Antibody variants against a TonB-dependent receptor from Aquimarina

A lysine stood out at this site on the Aquimarina TonB-dependent receptor: the starting antibody Fv met it with an aspartate, a phenylalanine and a backbone hydrogen bond. All structures and binding outcomes described here came from calculation, not experiment.

Target sequence, possibly a single domain of the receptor: MGATIRGKIVDQKSKQPVKEAAITLTITGMTRLVDIAQVTDDFGSFLWNDLEPGAYDILIMAGGYTNRKISILLNTNEEQEIFIELF

Starting Fv: VH: EVQLVQSGAEVKKPGASVKVSCKASGYTFTRYIMHWVRQAPGQGLEWIGGIIPALNQPYYRRKFQGRVTMTADTSTSTVYMELSSLRSEDTAVYYCARGPELNDPEPIYFEYWGQGTLVTVSS VL: DVQVTQSPSSLSASVGDRVTITCRSSQSSGLGGFGGPASWYLHKPGKAPQLLIYDTSNRASGVPDRFSGSGSGTDFTLTISSLQPEDFATYYCLQDWGDILTFGQGTKVEIK

Predicted structure:
Amino acid sequence: MGATIRGKIVDQKSKQPVKEAAITLTITGMTRLVDIAQVTDDFGSFLWNDLEPGAYDILIMAGGYTNRKISILLNTNEEQEIFIELF
Amino acid sequence: EVQLVQSGAEVKKPGASVKVSCKASGYTFTRYIMHWVRQAPGQGLEWIGGIIPALNQPYYRRKFQGRVTMTADTSTSTVYMELSSLRSEDTAVYYCARGPELNDPEPIYFEYWGQGTLVTVSS
Amino acid sequence: DVQVTQSPSSLSASVGDRVTITCRSSQSSGLGGFGGPASWYLHKPGKAPQLLIYDTSNRASGVPDRFSGSGSGTDFTLTISSLQPEDFATYYCLQDWGDILTFGQGTKVEIK
């Protein structure tokens, strides 16, 4: 019924999960959150489901790492898996 | 081989509109956001907005909201920027620039630019 | 809104000099709280801007190693270790603040 974004964040060198990274989801070009912001778990994982098709920005901030933004284009009922390396 | 080729220079009167085109080649047009940046004489670079070509969906700096319209034609790999109600301070060189690839965790930067289009607004 | 200020606004230097340009935003990092890494551009009259540095410290293809970038948070620096005659230009930083992109006001580098 809706599109899904799932992701995993690891340290580029060690490949260890990046825990407690702050992640927000907005519609591209906007600051309004689509859903409540998340923090990655002990496995570096996050998930949003039941999303409308469209373009979204994922903003990633984690202490000691360079901030990242990913613009995602989701089609109807599409599942996007995102693998992110921070350094 | 990435190329962004813009339409030619324009001279306009105050109150008119101008529409600048930017034709892309050498890459998959729908995988990248396209941006517009201008530079008025003696001024710095100013970001105007961007467009997601696959959705024909623009977003604009607030200053330009209501006067700018960006569109994309995926069949010709061309984006357009139209600026209305022109004022003398809109005299500038307008650039298109290719933004980040969608679905890729790359930071934003503009590696490829159009050649620029001079728009002169004079009474 | 976010303002991005470069320092200095202009400078004159001799060939061989070390030049340092800073880029500072008016808001703390995060956007609401997102302050992305900086990119740096060289701009000469009559030409499109040229990417020098992306992601704070990475040189773009073909950019000489005398150009380097550093910084974090709200403060970023471009350094030219040994200024050459071809380096006179105006330099701009760019930051991404989530929903908007903001250039610094520019730094004009003049060579004596």

Numbering is sequential along each chain. Antibody residues carry a VH or VL label, and unlabelled residues belong to the target.

That lysine, K69, formed a salt bridge with VL D96 and a hydrogen bond with the backbone of VL G98, while VL F34 lay across L59, M61 and N67 through K69. CDR-H3 followed the same strand from I70 to L73, and CDR-H2 covered T28, G29, G54 and A55. Each variant was compared with the baseline, the best design up to that point.

1. VH E106Q removed the charge from a CDR-H3 glutamate that only grazed K69. Predicted affinity was essentially unchanged, and the glutamate stayed. The glutamine made the same marginal contact, suggesting that attraction to the lysine contributed little at this position.

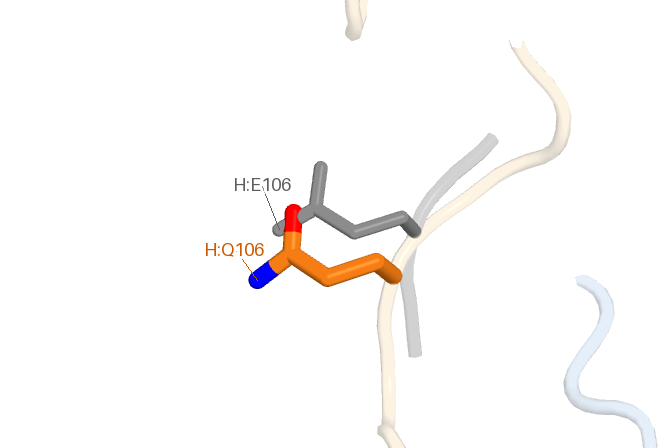
VH E106Q is shown with the old side chain gray and the new one orange; target residues, blue in the close-ups, are too distant to appear here. Dashes in these pictures mark polar contacts in a single prediction; a bond that most other predictions lack is treated as absent in the text.

2. VH Y59L put a leucine in place of the CDR-H2 tyrosine that rested on the target loop at T28 and G29. The variant ranked far lower and was dropped. It could not be placed reliably on the target, so its contacts were unknown. A flat ring may suit the exposed backbone around a glycine better than a branched aliphatic side chain does.

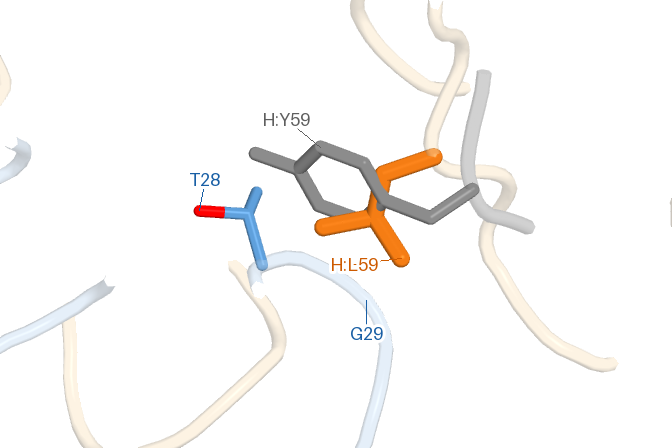
VH Y59L is shown beside target T28 and G29.

3. VH I33N made a CDR-H1 position polar where the isoleucine had lightly brushed T28 and S71. It underperformed badly in silico, gave no dependable model of the complex and was set aside. Such faint contacts did not explain so large a loss. The isoleucine may have supported neighboring antibody loops, or the asparagine may have been buried without a hydrogen-bonding partner.

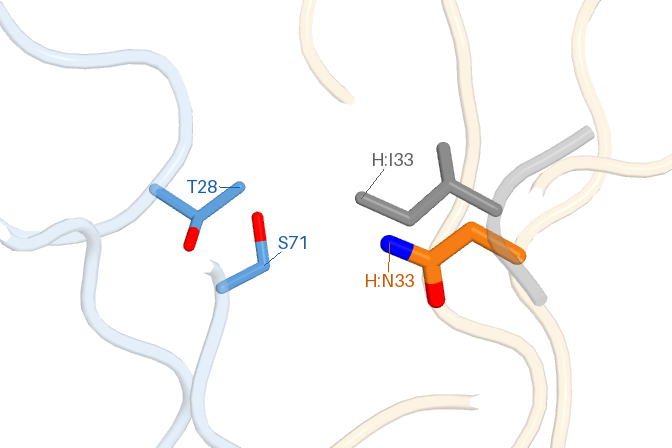
VH I33N is shown with target T28 and S71.

4. VH D104L replaced a CDR-H3 aspartate at the fringe of I70 and S71 with a hydrophobic residue of similar shape. Predicted affinity was higher, and this became the baseline. The leucine itself still scarcely reached those residues, but VL L31 gained contacts with T26 and L59. The benefit may have come from a small shift in the Fv's seating, or from no longer stripping water from a carboxylate near the interface.

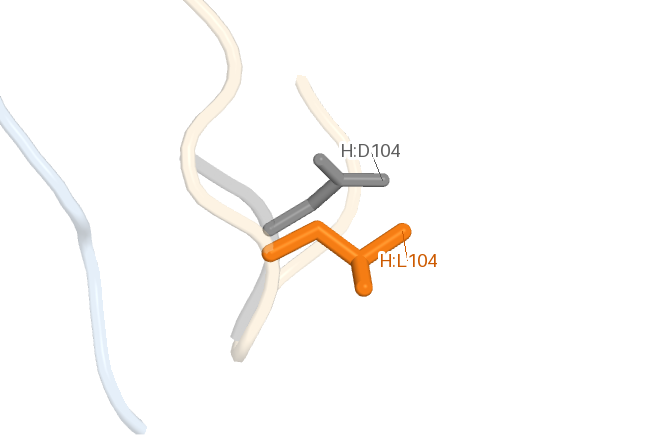
VH D104L is shown with no target residue near enough to draw.

5. VL L31F enlarged the CDR-L1 leucine that now lay against T26, T31 and L59. The variant ranked about level with the baseline and was not kept. The phenylalanine held those contacts and also reached L33, so there seemed to be room for a ring but little reward for it.

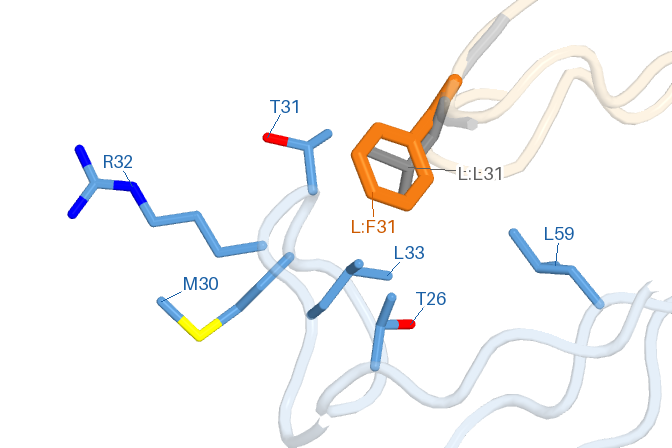
VL L31F is shown among target T26, M30, T31, R32, L33 and L59.

6. VH Y59T substituted a small polar residue for the tyrosine over T28 and G29. It underperformed in silico, and the tyrosine was retained. The threonine reached only G29, while VH I52 lost A55 and VL D99 lost T31. New contacts did not make up the difference: VH Q57 hydrogen-bonded to the T28 backbone, VH P105 met I84 and VL D55 met F87. Together with the leucine result, this suggested that neither a hydroxyl nor aliphatic bulk could replace the ring's reach and flat face.

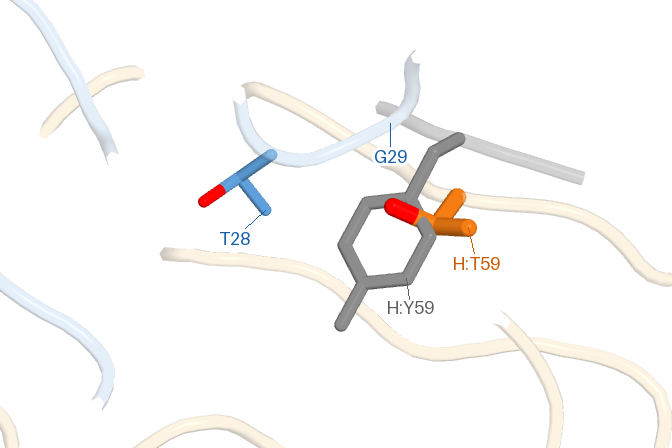
VH Y59T is shown next to target T28 and G29.

7. VH I52L moved the branch point of a CDR-H2 side chain nestled against T28 and A55. Predicted affinity was much lower, and the baseline stood. No trustworthy binding arrangement emerged. Because the two residues are isomers of similar hydrophobicity, the likely explanation was shape, with the beta-branched isoleucine fitting where leucine could not.

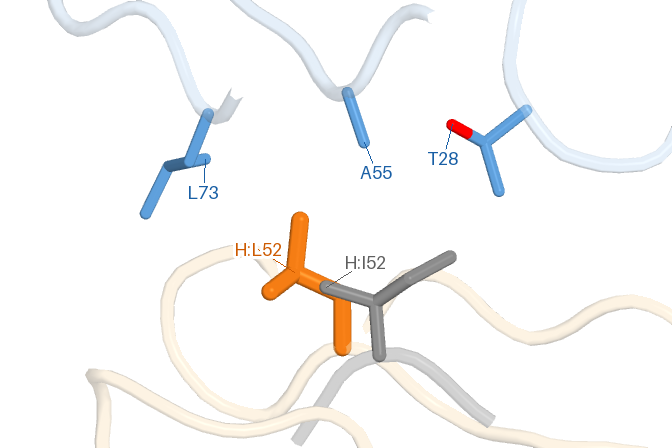
VH I52L is shown with target T28, A55 and L73.

8. VH P107S changed a CDR-H3 proline that had no persistent contact with the target. The variant outperformed the baseline in silico and replaced it. The serine hydrogen-bonded to R68, as did the backbone of VH P105, whose ring exchanged I70 for I82 and I84. VL L31 meanwhile lost L59. The new hydroxyl probably helped, and lifting the proline's backbone constraint may have let the loop settle against the neighboring strand.

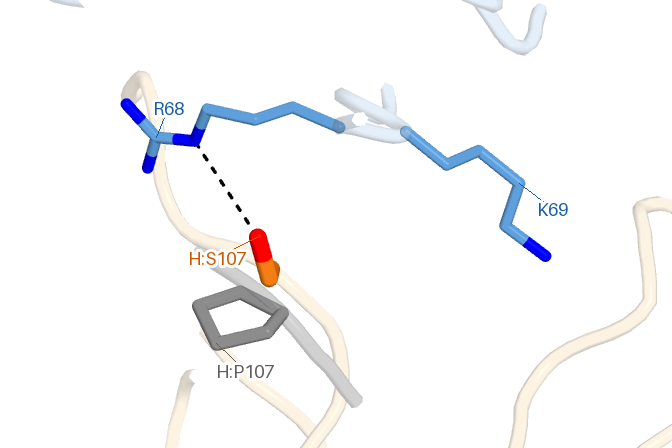
VH P107S is shown beside target R68 and K69.

9. VL L31F was tested on this new baseline, where the leucine touched T26 and T31. Predicted affinity hardly moved, so the leucine remained. The ring contacted only T31, and losing T26 without evident cost suggested that this contact carried little weight.

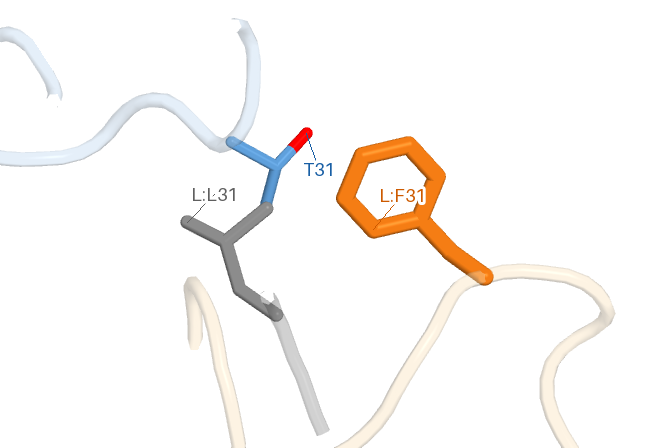
VL L31F is shown with target T31, the old binder laid onto the new pose.

10. VH E106S shortened the glutamate, which now skirted R68, K69 and I70. The variant ranked lower and was discarded. The serine stayed just as loosely associated with them, but VH P105 left I82 and regained I70, and VL L31 regained L59, partly reversing the shift seen with VH P107S. Since glutamine had been tolerated, albeit on an earlier baseline, side-chain length may have mattered more than charge in positioning the loop.

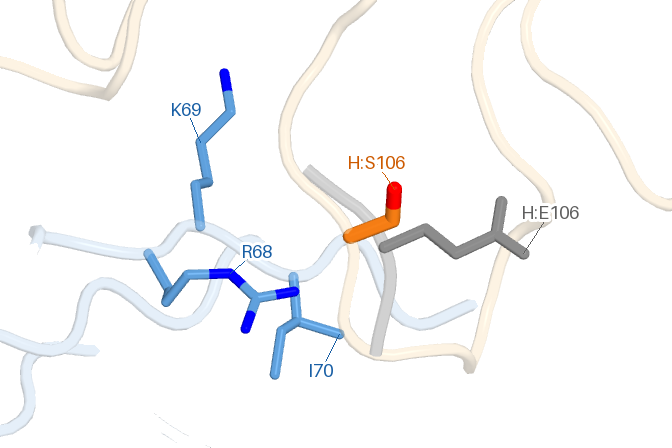
VH E106S is shown alongside target R68, K69 and I70.

11. VH N103H altered a CDR-H3 asparagine that paired backbone to backbone with S71, hydrogen-bonded to the main chain of L73 and lay against I72 and Q80. It ranked far below the baseline and was not carried forward. The modelled complex was too uncertain to assign contacts. A compact amide is well suited to the edge of a strand, and the bulkier imidazole probably could not reproduce its geometry.

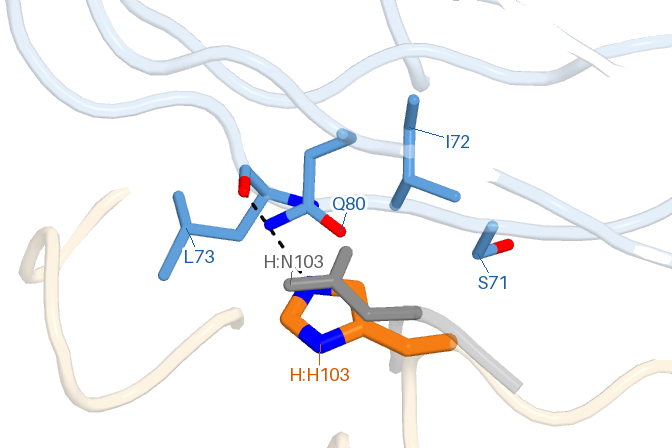
VH N103H is shown with target S71, I72, L73 and Q80.

12. VL G32L added a side chain to a CDR-L1 glycine that had only a glancing contact with M61. This variant ranked higher and became the baseline. The leucine reached T24 on a target strand and L33 on a loop. It probably helped by covering nonpolar surface that the glycine had left open.

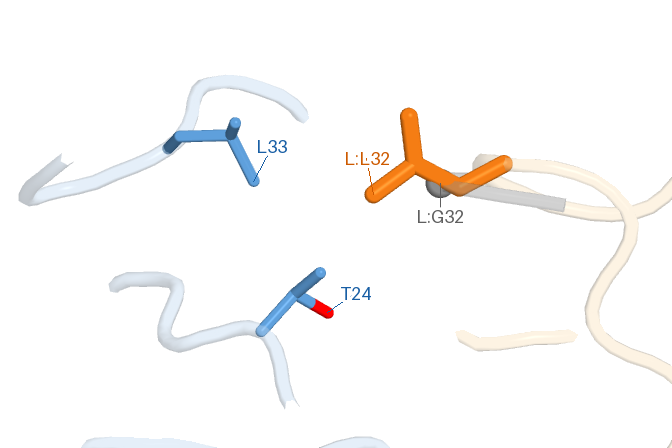
VL G32L is shown beside target T24 and L33.

13. VL G98W placed an indole on the CDR-L3 glycine whose backbone hydrogen-bonded to K69. Predicted affinity was lower, and the glycine stayed. The tryptophan kept that bond and spread over T26, T31 and L59, while VL L32 gained M61 and VL P37 gained F87. However, VL L31 lost T31, VL L32 lost L33 and VL F34 lost L59. The indole appeared to displace CDR-L1 from surface it already covered.

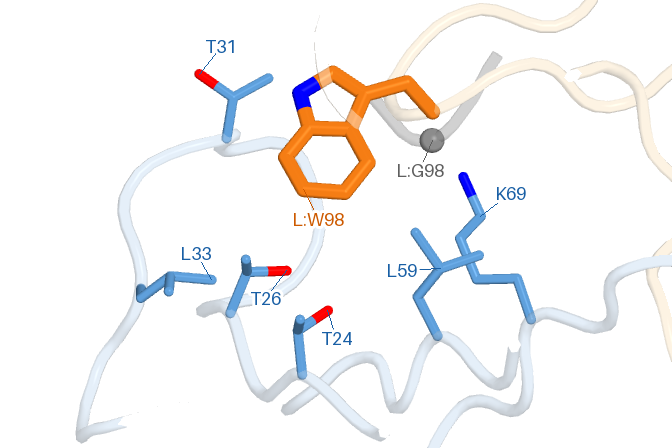
VL G98W is shown among target T24, T26, T31, L33, L59 and K69.

14. VL L31F was now tried next to VL L32, with the original leucine touching T31 and L59. It performed about the same in silico, leaving the baseline unchanged. The phenylalanine kept both contacts and added T26, but VL L32 lost L33, so gain and loss may have cancelled.

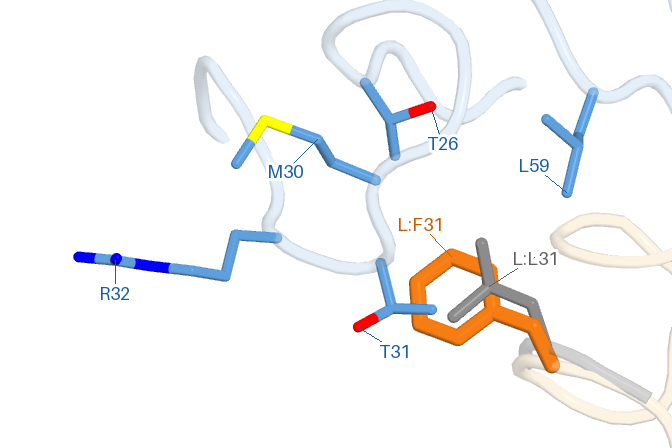
VL L31F is shown with target T26, M30, T31, R32 and L59.

15. VH P105R introduced a long, charged side chain at the CDR-H3 proline that sat on I82 and I84 and hydrogen-bonded to R68 through its backbone. The variant underperformed by a wide margin in silico and was dropped. No convincing bound structure was obtained. Arginine would plausibly suit the isoleucines poorly, bring positive charge close to R68 and loosen a loop that the proline had stiffened.

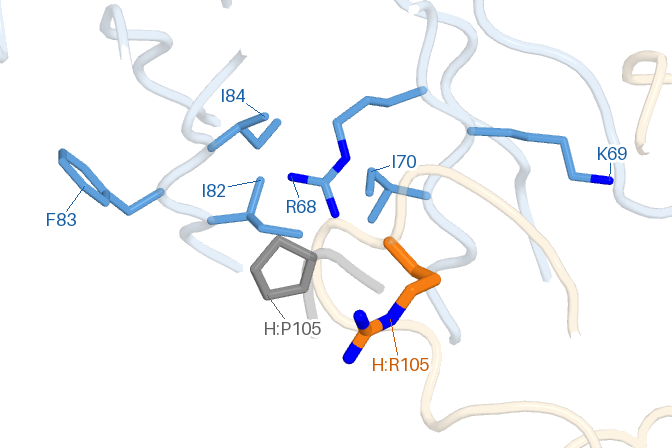
VH P105R, laid onto the earlier design's pose, is shown with target R68, K69, I70, I82, F83 and I84.

The best design overall was variant 12, which combined VH D104L/P107S with VL G32L. It ranked far higher than the start, and its interface was modelled with confidence.

Final Fv: VH: EVQLVQSGAEVKKPGASVKVSCKASGYTFTRYIMHWVRQAPGQGLEWIGGIIPALNQPYYRRKFQGRVTMTADTSTSTVYMELSSLRSEDTAVYYCARGPELNLPESIYFEYWGQGTLVTVSS VL: DVQVTQSPSSLSASVGDRVTITCRSSQSSGLLGFGGPASWYLHKPGKAPQLLIYDTSNRASGVPDRFSGSGSGTDFTLTISSLQPEDFATYYCLQDWGDILTFGQGTKVEIK

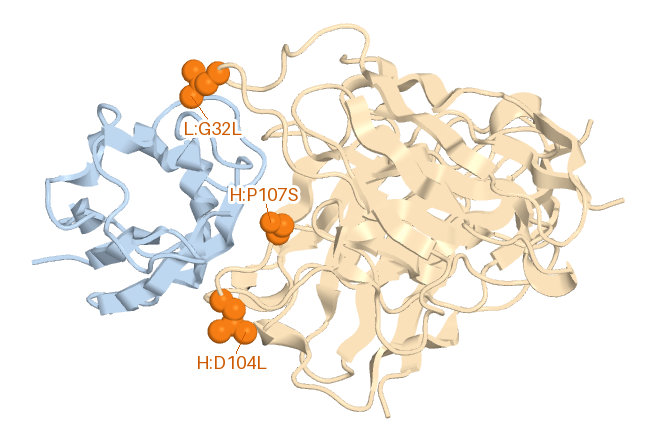
The whole final complex is shown with the target pale blue, the binder pale orange and the side chains of VH D104L/P107S and VL G32L as orange spheres.

The predictions favored a binder that followed the target strand from R68 to L73 with hydrogen bonds and covered the nonpolar surface around it. In CDR-H3, that meant an asparagine at VH 103 for the strand's backbone and a proline at VH 105 for I82 and I84. Leucine was preferred to aspartate at VH 104, and a long polar side chain suited VH 106. Serine was preferred to proline at VH 107, perhaps mainly for loop shape, since its bond to R68 was not among the final model's main contacts. Near T28, the preferred residues were tyrosine at VH 59 and isoleucine at VH 33 and VH 52.

On the light chain, the predictions favored leucine at VL 32 against T24 and L33, accepted leucine or phenylalanine at VL 31, and preferred glycine to tryptophan at VL 98. VL F34 and VL D96 still engaged K69 in the final model, and VH L55 and VH L102 still covered L73, though none of them was varied. The changes to avoid for predicted affinity were extra bulk where another loop already lay, a short serine at VH 106 and, above all, replacements for VH I33, VH I52, VH Y59, VH N103 or VH P105, where even a conservative mutation could be very costly.